# Nanobody substitutions against quinoa glutathione transferase

A tryptophan near the C-terminus of the target sequence, a glutathione transferase from Chenopodium quinoa, lies against the nanobody's framework. The rest of this mostly helical site offers aromatic and aliphatic side chains, along with several charged ones. All structures and binding effects here are computed rather than measured, and may be mistaken.

Target: MANIVVWMEVKAHRFDPIATKLIHELLFTDFFGKEIDNAFVEENEAQLAKVLDVYKARLAMSKYLACKYFTLADLDHMPALQYLMRTKVKQLIDERPHVSAWCKDGLTRLAWEKVWALQEKRLKWLN

Starting nanobody: QVQLQESGGGLVQAGGSLRLSCAASGNTFYLDLMGWYRQAPGKEREFVAAISDDGNTRYADSVKGRFTISRDNAKNTVYLQMNSLKPEDTAVYYCASIAYDYWGQGTQVTVSS

Modelled complex:
């Protein structure tokens, strides 16, 4: 219970600010008629790598972030990870085997696939 | 999870103006890319305008020059200023978190001729 709250706070304060910047810059700049700022991307990739090293250390000792079972602490990451895995940021995750396995486990769950199908439909409506 | 609540709809004469507001509460992760959609009776929901958290905007061609999307990130609120309204703008207007399938309940805008 306490570990779930801890890891949701890690997500909110360490992971999300960086993930949001990368998702926006890599996937949505063209929609707004702008070009990707590669220096900005490289900066945020370096910051994300540091965050993923913390996740790597935790996931080497536990299959899931908060405990040995999948919880909200893991599920909360899936919206951002779904987008990030569609970008070159995927390399940062894949070079960390325990993080990669954790990411793939979450993204292939049936409940998440249903949520993603709704979000993907939304994106098609932008055009 | 996030909750979105629209307000500011109503009845206005053609040529008039309305300002819609969308108050957001909950996890701000989902508020990066925000927008407005609308649905007229018997029609599919259509895109109106979008805004990013750093202020970049995009508009549907049918509203360009007449509508302005803006946001106040300190208040987690998105606005749609609608000027030079036409009867064709009559619809339920929805605020949305575009990337993550969160919607408000909608606010009715009716433009009389």
């Amino acid at each position: 219970m306490a570990n779930i709250v801890v890891w949701m706070e890690v997500k909110a304060h360490r992971f999300d600010p960086i993930a949001t910047k990368l998702i926006h810059e890599l996937l949505f700049t063209d929609f707004f008629g702008k070009e990707i700022d590669n220096a900005f991307v490289e900066e945020n990739e370096a910051q994300l790598a540091k965050v993923l090293d913390v996740y790597k250390a935790r996931l080497a000792m536990s299959k899931y972030l908060a405990c040995k079972y999948f919880t909200l602490a893991d599920l909360d990451h899936m919206p951002a990870l779904q987008y990030l895995m569609r970008t070159k940021v995927k390399q940062l995750i894949d070079e960390r085997p325990h993080v990669s396995a954790w990411c793939k486990d979450g993204l292939t769950r049936l409940a998440w696939e249903k949520v993603w199908a709704l979000q993907e439909k939304r994106l098609k409506w932008l055009n | 999870q996030v909750q979105l609540q629209e307000s500011g709809g109503g009845l206005v004469q053609a040529g008039g103006s309305l300002r819609l507001s969308c108050a957001a509460s909950g996890n701000t992760f989902y508020l990066d890319l925000m927008g407005w959609y609308r649905q007229a009776p018997g029609k599919e929901r259509e895109f109106v305008a979008a805004i990013s958290d750093d202020g970049n905007t995009r508009y549907a061609d049918s509203v360009k020059g007449r509508f302005t999307i803006s946001r106040d990130n300190a208040k987690n609120t998105v606005y749609l200023q609608m000027n030079s309204l036409k009867p064709e703008d009559t619809a339920v207007y929805y605020c949305a978190s575009i990337a993550y399938d969160y919607w408000g309940q909608g606010t009715q805008v009716t433009v009389s001729s």

Numbering is sequential along each chain and follows no antibody scheme. That tryptophan is target W125, which initially meets binder Y37, R45 and W103. Each mutant is built on the running best and compared with it.

## CDR2 and CDR3

With S to D at position 52 in CDR2 and Y to F at position 100 in CDR3, predicted recognition of the target improves over the starting design. Binder D52 keeps serine's contact with target F32 and adds a salt bridge to K34. Lacking its hydroxyl, the ring at 100 moves from target P79 and Y83 to T20, I23 and A80. Either substitution could be responsible, and both carry forward.

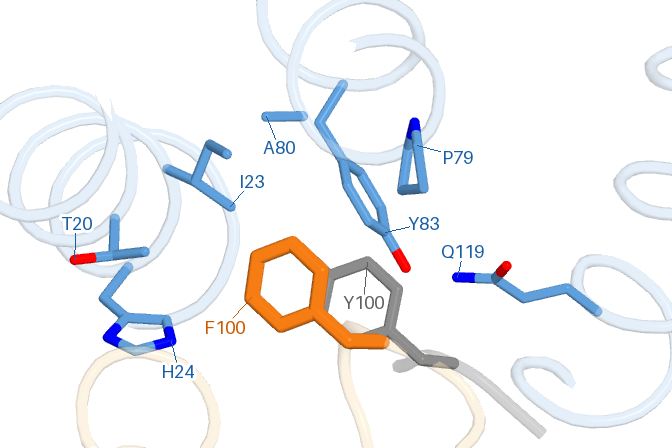
Y to F at position 100 near target T20, I23, P79 and Y83, with the old side chain gray, the new one orange and target residues blue. Each close-up shows one of several predicted models, with close polar atoms joined by dashes; the description keeps to bonds found in a majority of the models.

The short version for I to K at position 98: likely much worse binding. This CDR3 isoleucine rests against target L126, and the mutant cannot be placed reliably on the target. A charge probably suits this hydrophobic spot poorly.

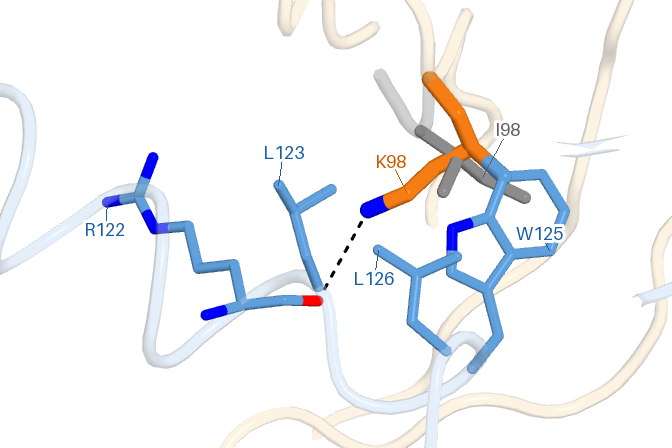
I to K at position 98, near target R122, W125 and L126.

Checked in silico, I to K at position 98 with A to H at position 99 looks like a large downgrade. Binder A99 normally touches target F28 and Y83 while its backbone hydrogen-bonds to Y83 and Q119. Again no dependable complex emerges, and since lysine alone does that, histidine's effect is unknown.

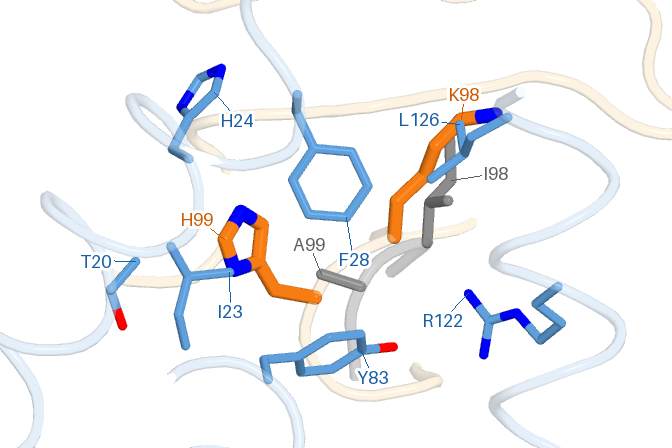
I to K at position 98 and A to H at position 99, near target F28, Y83 and L126.

The mutant with R to M at position 58, set against the running best, is a weaker predicted binder. This CDR2 arginine lies against target F31 and F32 and hydrogen-bonds to the F31 backbone. Methionine touches target F31 and W125 but cannot donate that bond, which may explain the loss.

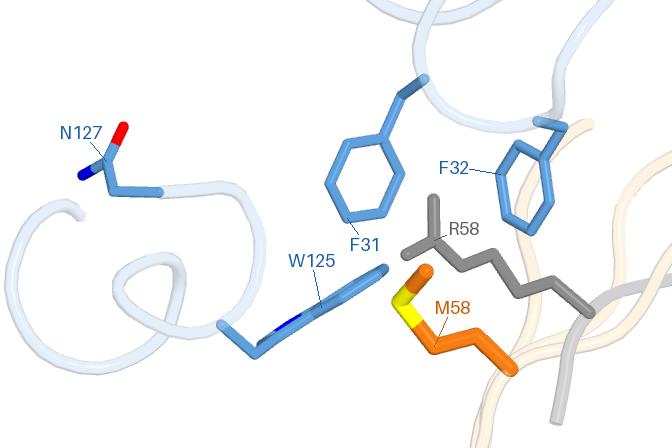
R to M at position 58, near target F31, F32 and W125.

## CDR1 and the neighboring aromatic contacts

With D to F at position 32 in CDR1, modelled recognition improves over the running best. Aspartate touches only target H24, whereas the ring spans T20, I23, H24 and F28. Covering this largely nonpolar patch apparently outweighs losing the salt bridge from binder D52 to target K34. The substitution carries forward.

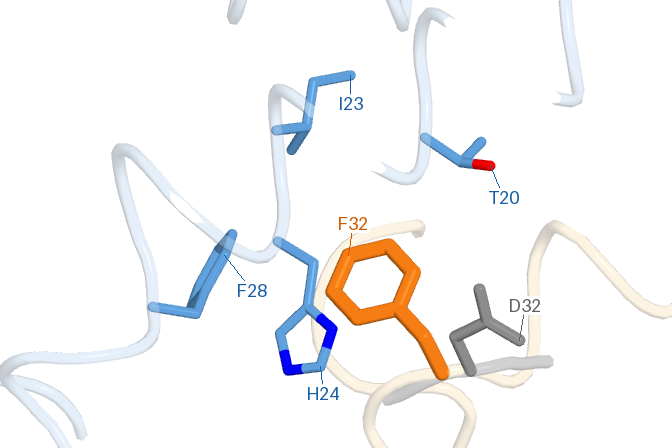
D to F at position 32, near target T20, I23, H24 and F28.

The short version for Y to W at position 30 with D to Y at position 53: likely worse binding. Binder Y30 hydrogen-bonds to target K11 and touches D16 and T20, while tryptophan shifts to target P79. In CDR2, position 53 loses its glancing contact with target H24. The two effects cannot be separated.

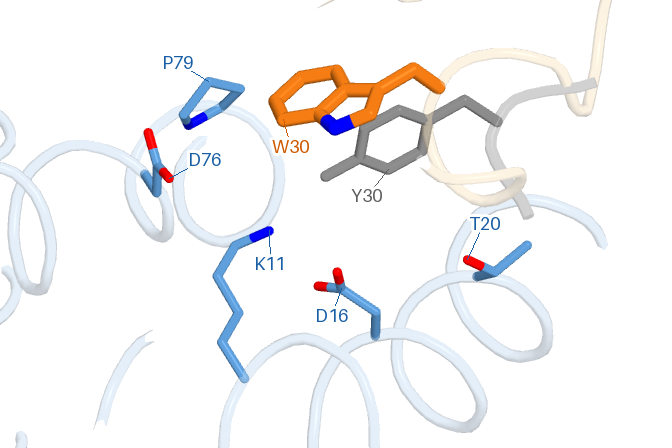
Y to W at position 30, near target K11, D16, T20 and P79.

In silico, A to L at position 99 looks like a downgrade. The backbone bonds to target Y83 and Q119 survive, and leucine touches F28 and Y83. However, binder F32 loses target F28, suggesting that the larger side chain crowds its neighbor.

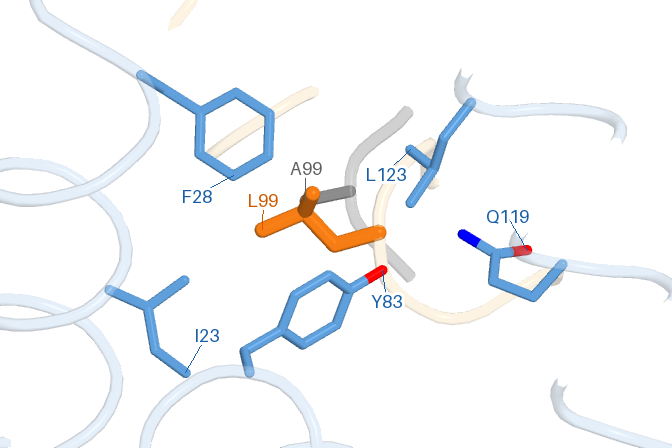
A to L at position 99, near target F28, Y83 and Q119.

The mutant with Y to I at position 30 is predicted to bind about as well as the running best. Isoleucine gives up target K11, D16 and T20 and finds no lasting partner, while binder A99 regains packing against target Y83. The tyrosine's contacts thus seem dispensable, though Y30 stays.

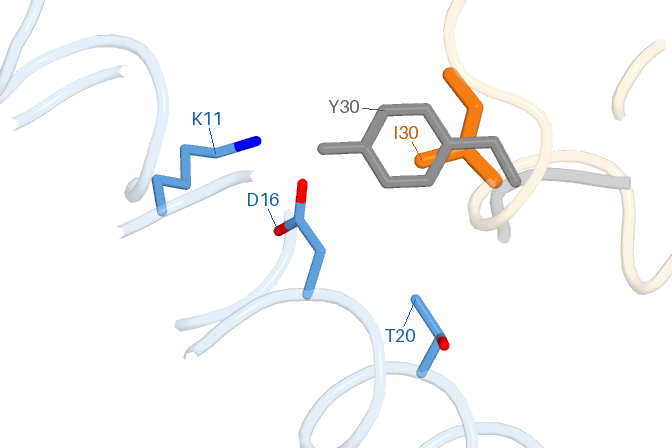
Y to I at position 30, near target K11, D16 and T20.

With F to Q at position 32, computed recognition roughly equals that of the running best. Glutamine keeps target T20 and H24, loses I23 and F28, and adds a hydrogen bond to T20. That bond and the restored bridge from binder D52 to target K34 may offset the lost packing. Phenylalanine stays.

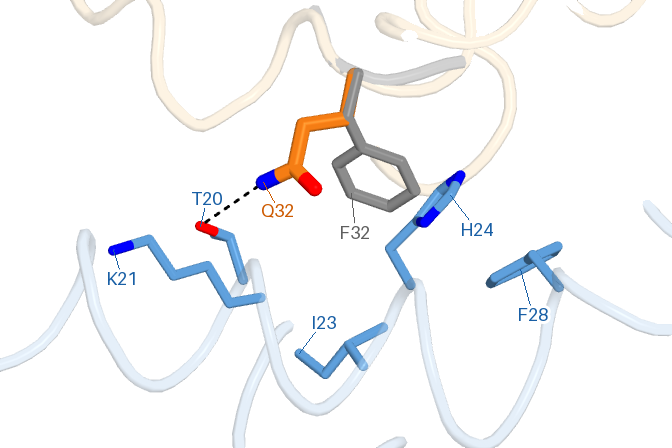
F to Q at position 32, near target T20, I23, H24 and F28.

The short version for R to W at position 58: likely much worse binding. The mutant has no trustworthy bound arrangement, so its contacts cannot be read. As with methionine, losing arginine's bond to the target F31 backbone may matter, and the rigid indole may also fit badly.

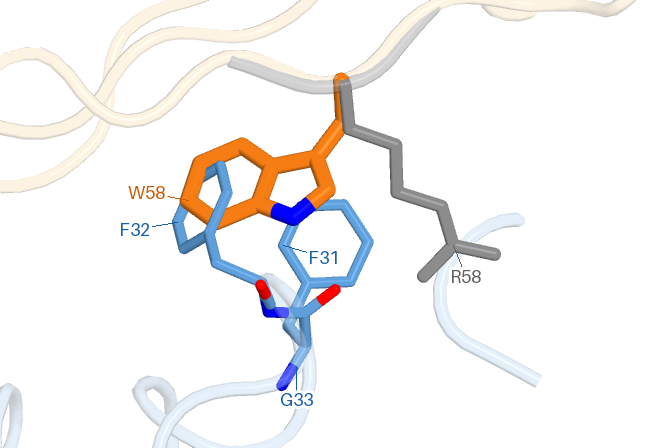
R to W at position 58, overlaid on the earlier design's pose near target F31 and F32.

Checked in silico, F to Y at position 32 looks like a downgrade. Tyrosine retains target T20 and H24 but loses I23 and F28. Its hydroxyl plausibly keeps the ring off those nonpolar residues without supplying the hydrogen bond that glutamine makes.

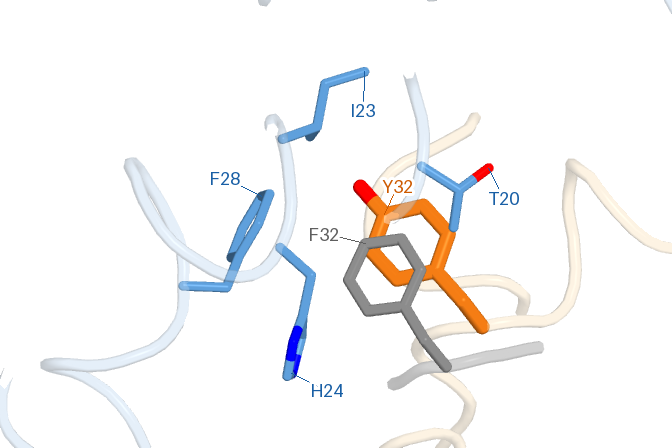
F to Y at position 32, near target T20, I23, H24 and F28.

The mutant with F to L at position 100 is expected to bind more weakly than the running best. The ring at this stage rests on target P79 and Y83. Leucine loses both and makes only a backbone hydrogen bond to target R122, so a broad aromatic face seems to suit this surface better.

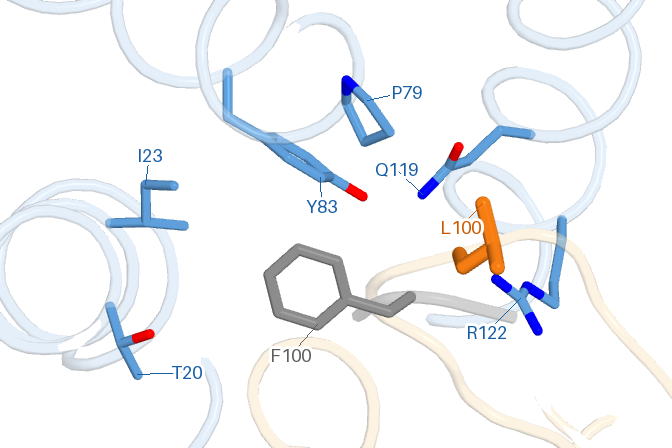
F to L at position 100, near target P79, Y83 and R122.

## The loops around the site's charged residues

With F to M at position 29 in CDR1, predicted recognition is about equal to that of the running best. Phenylalanine lies against target P17 and T20, whereas methionine only grazes D16 and T20. The ring appears to contribute little, but the substitution is not kept.

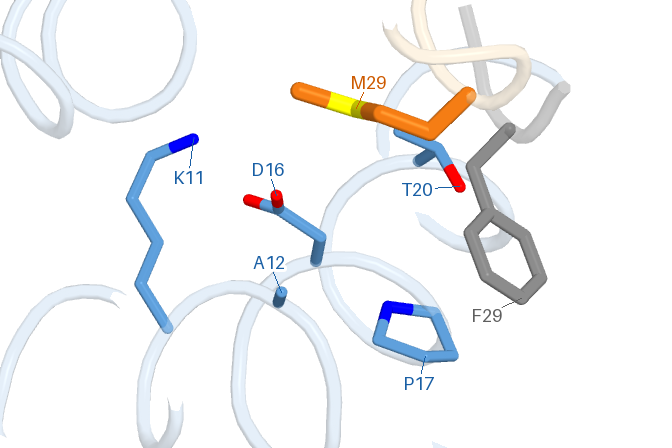
F to M at position 29, near target D16, P17 and T20.

The short version for Y to F at position 30: likely worse binding. Without the hydroxyl, the bond to target K11 disappears and the ring leaves D16 and T20 for P79. Isoleucine loses the same contacts harmlessly, so the cost may come from the relocated ring, also seen with tryptophan.

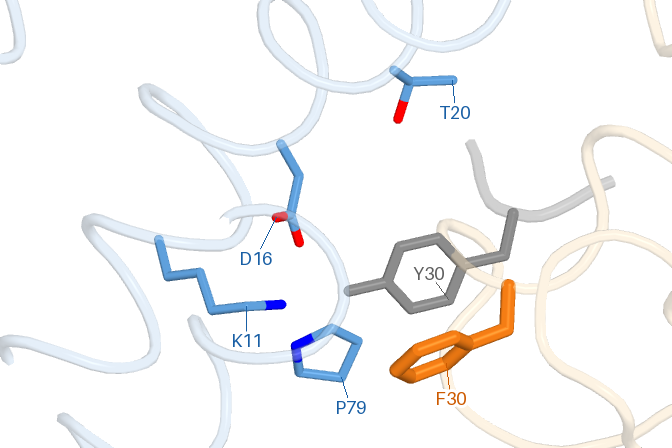
Y to F at position 30, near target K11, D16, T20 and P79.

In silico, N to L at position 56 looks like a downgrade. Both CDR2 side chains touch target F32 and K34, so the contacts do not explain the result. A polar amide may simply be a better neighbor for the lysine.

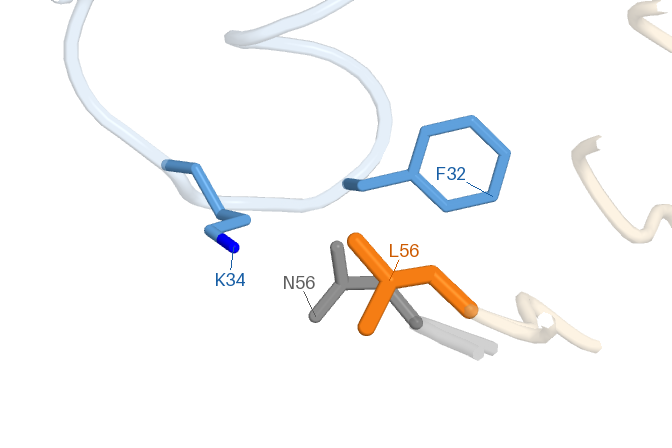
N to L at position 56, near target F32 and K34.

The mutant with F to V at position 32 and D to S at position 53 is a weaker predicted binder than the running best. Valine touches target T20 and H24 but no longer reaches I23 or F28, and serine loses aspartate's faint contact with H24. Reduced packing is a plausible cause, although neither substitution is tested alone.

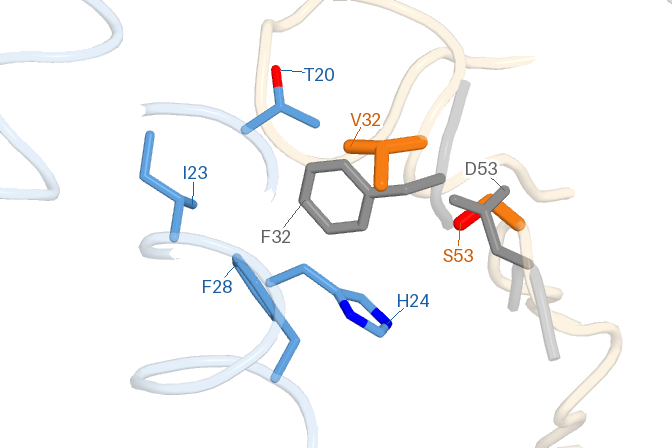
F to V at position 32 and D to S at position 53, near target T20, I23, H24 and F28.

With F to P at position 29, predicted recognition improves greatly over the running best. Proline keeps target P17 and T20 and adds D16, while binder A99 regains packing against target Y83. Its compact ring may fit the helix closely and stiffen CDR1 in a way that phenylalanine and methionine cannot. The substitution carries forward.

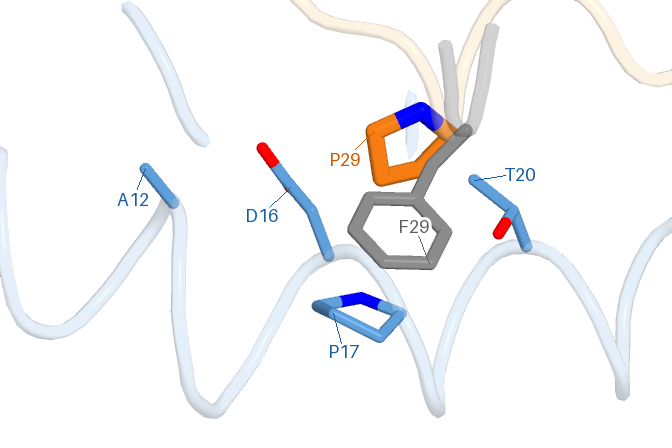
F to P at position 29, near target D16, P17 and T20.

The short version for N to T at position 56 with F to Y at position 100: likely much worse binding. Threonine keeps target F32 and K34, while tyrosine keeps P79 and trades packing against T20 for a hydrogen bond. Binder D52 and D54 gain salt bridges to target K34, but binder Y30, F32 and F47 lose target T20, I23 and F31, respectively. The new polar contacts apparently fail to repay the lost packing, and either substitution could be responsible.

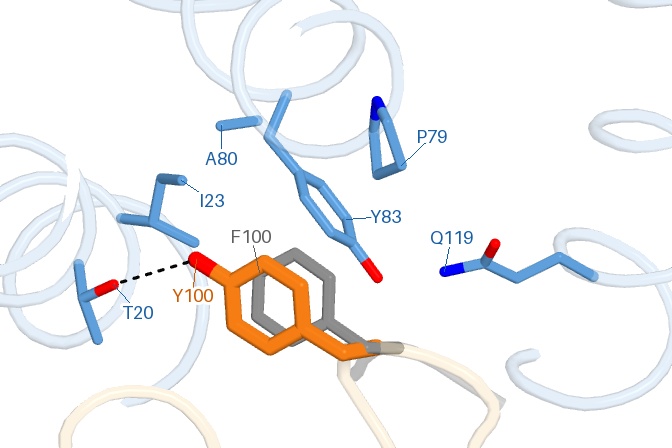
F to Y at position 100, near target T20, I23 and P79.

Checked in silico, D to L at position 101 looks like a downgrade. This CDR3 aspartate touches target Q119 and forms a salt bridge with R122. Leucine retains only Q119, so the missing charge pair is the likely cause.

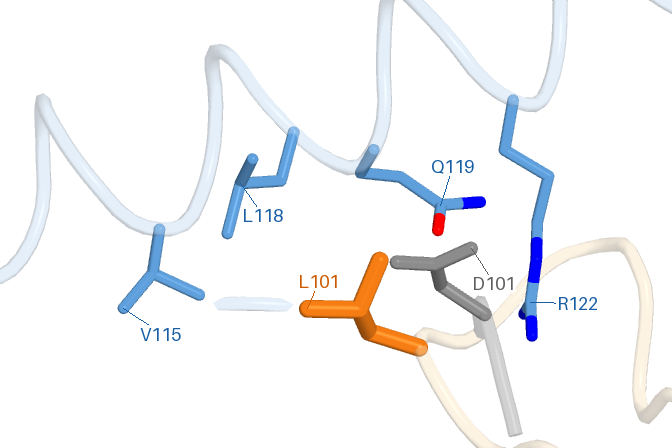
D to L at position 101, near target Q119 and R122.

## The whole interface

The best design overall combines F to P at position 29, D to F at position 32, S to D at position 52 and Y to F at position 100. It is predicted to bind far better than the start, and its interface is modelled with confidence. Here binder D52 hydrogen-bonds to target H24 instead of pairing with K34.

Final nanobody: QVQLQESGGGLVQAGGSLRLSCAASGNTPYLFLMGWYRQAPGKEREFVAAIDDDGNTRYADSVKGRFTISRDNAKNTVYLQMNSLKPEDTAVYYCASIAFDYWGQGTQVTVSS

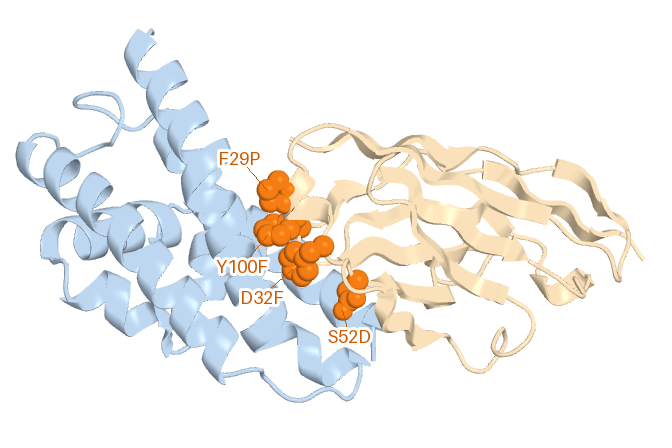
The final complex, with the target pale blue, the binder pale orange and side chains that differ from the start as orange spheres.

The predictions favor close packing along the target helix from D16 to F28, with proline at binder position 29 and phenylalanine at 32, where glutamine does about as well. In CDR3 they favor hydrophobic I98 against target L126, small A99 beside target F28 and Y83, aromatic F100 on target P79, and acidic D101 opposite target R122. In CDR2 they favor polar N56 and the hydrogen bond from R58 to the target F31 backbone. The framework contacts with target W125 persist but are untested.

The substitutions to avoid, by these predictions, are lysine at binder position 98, extra bulk at 99, leucine at 56, 100 or 101, tyrosine at 32, phenylalanine at 30, and methionine or tryptophan at 58. Added hydrophobicity appears to help where it reaches the target's nonpolar surface and to hurt where it removes the polar contacts of R58 or D101.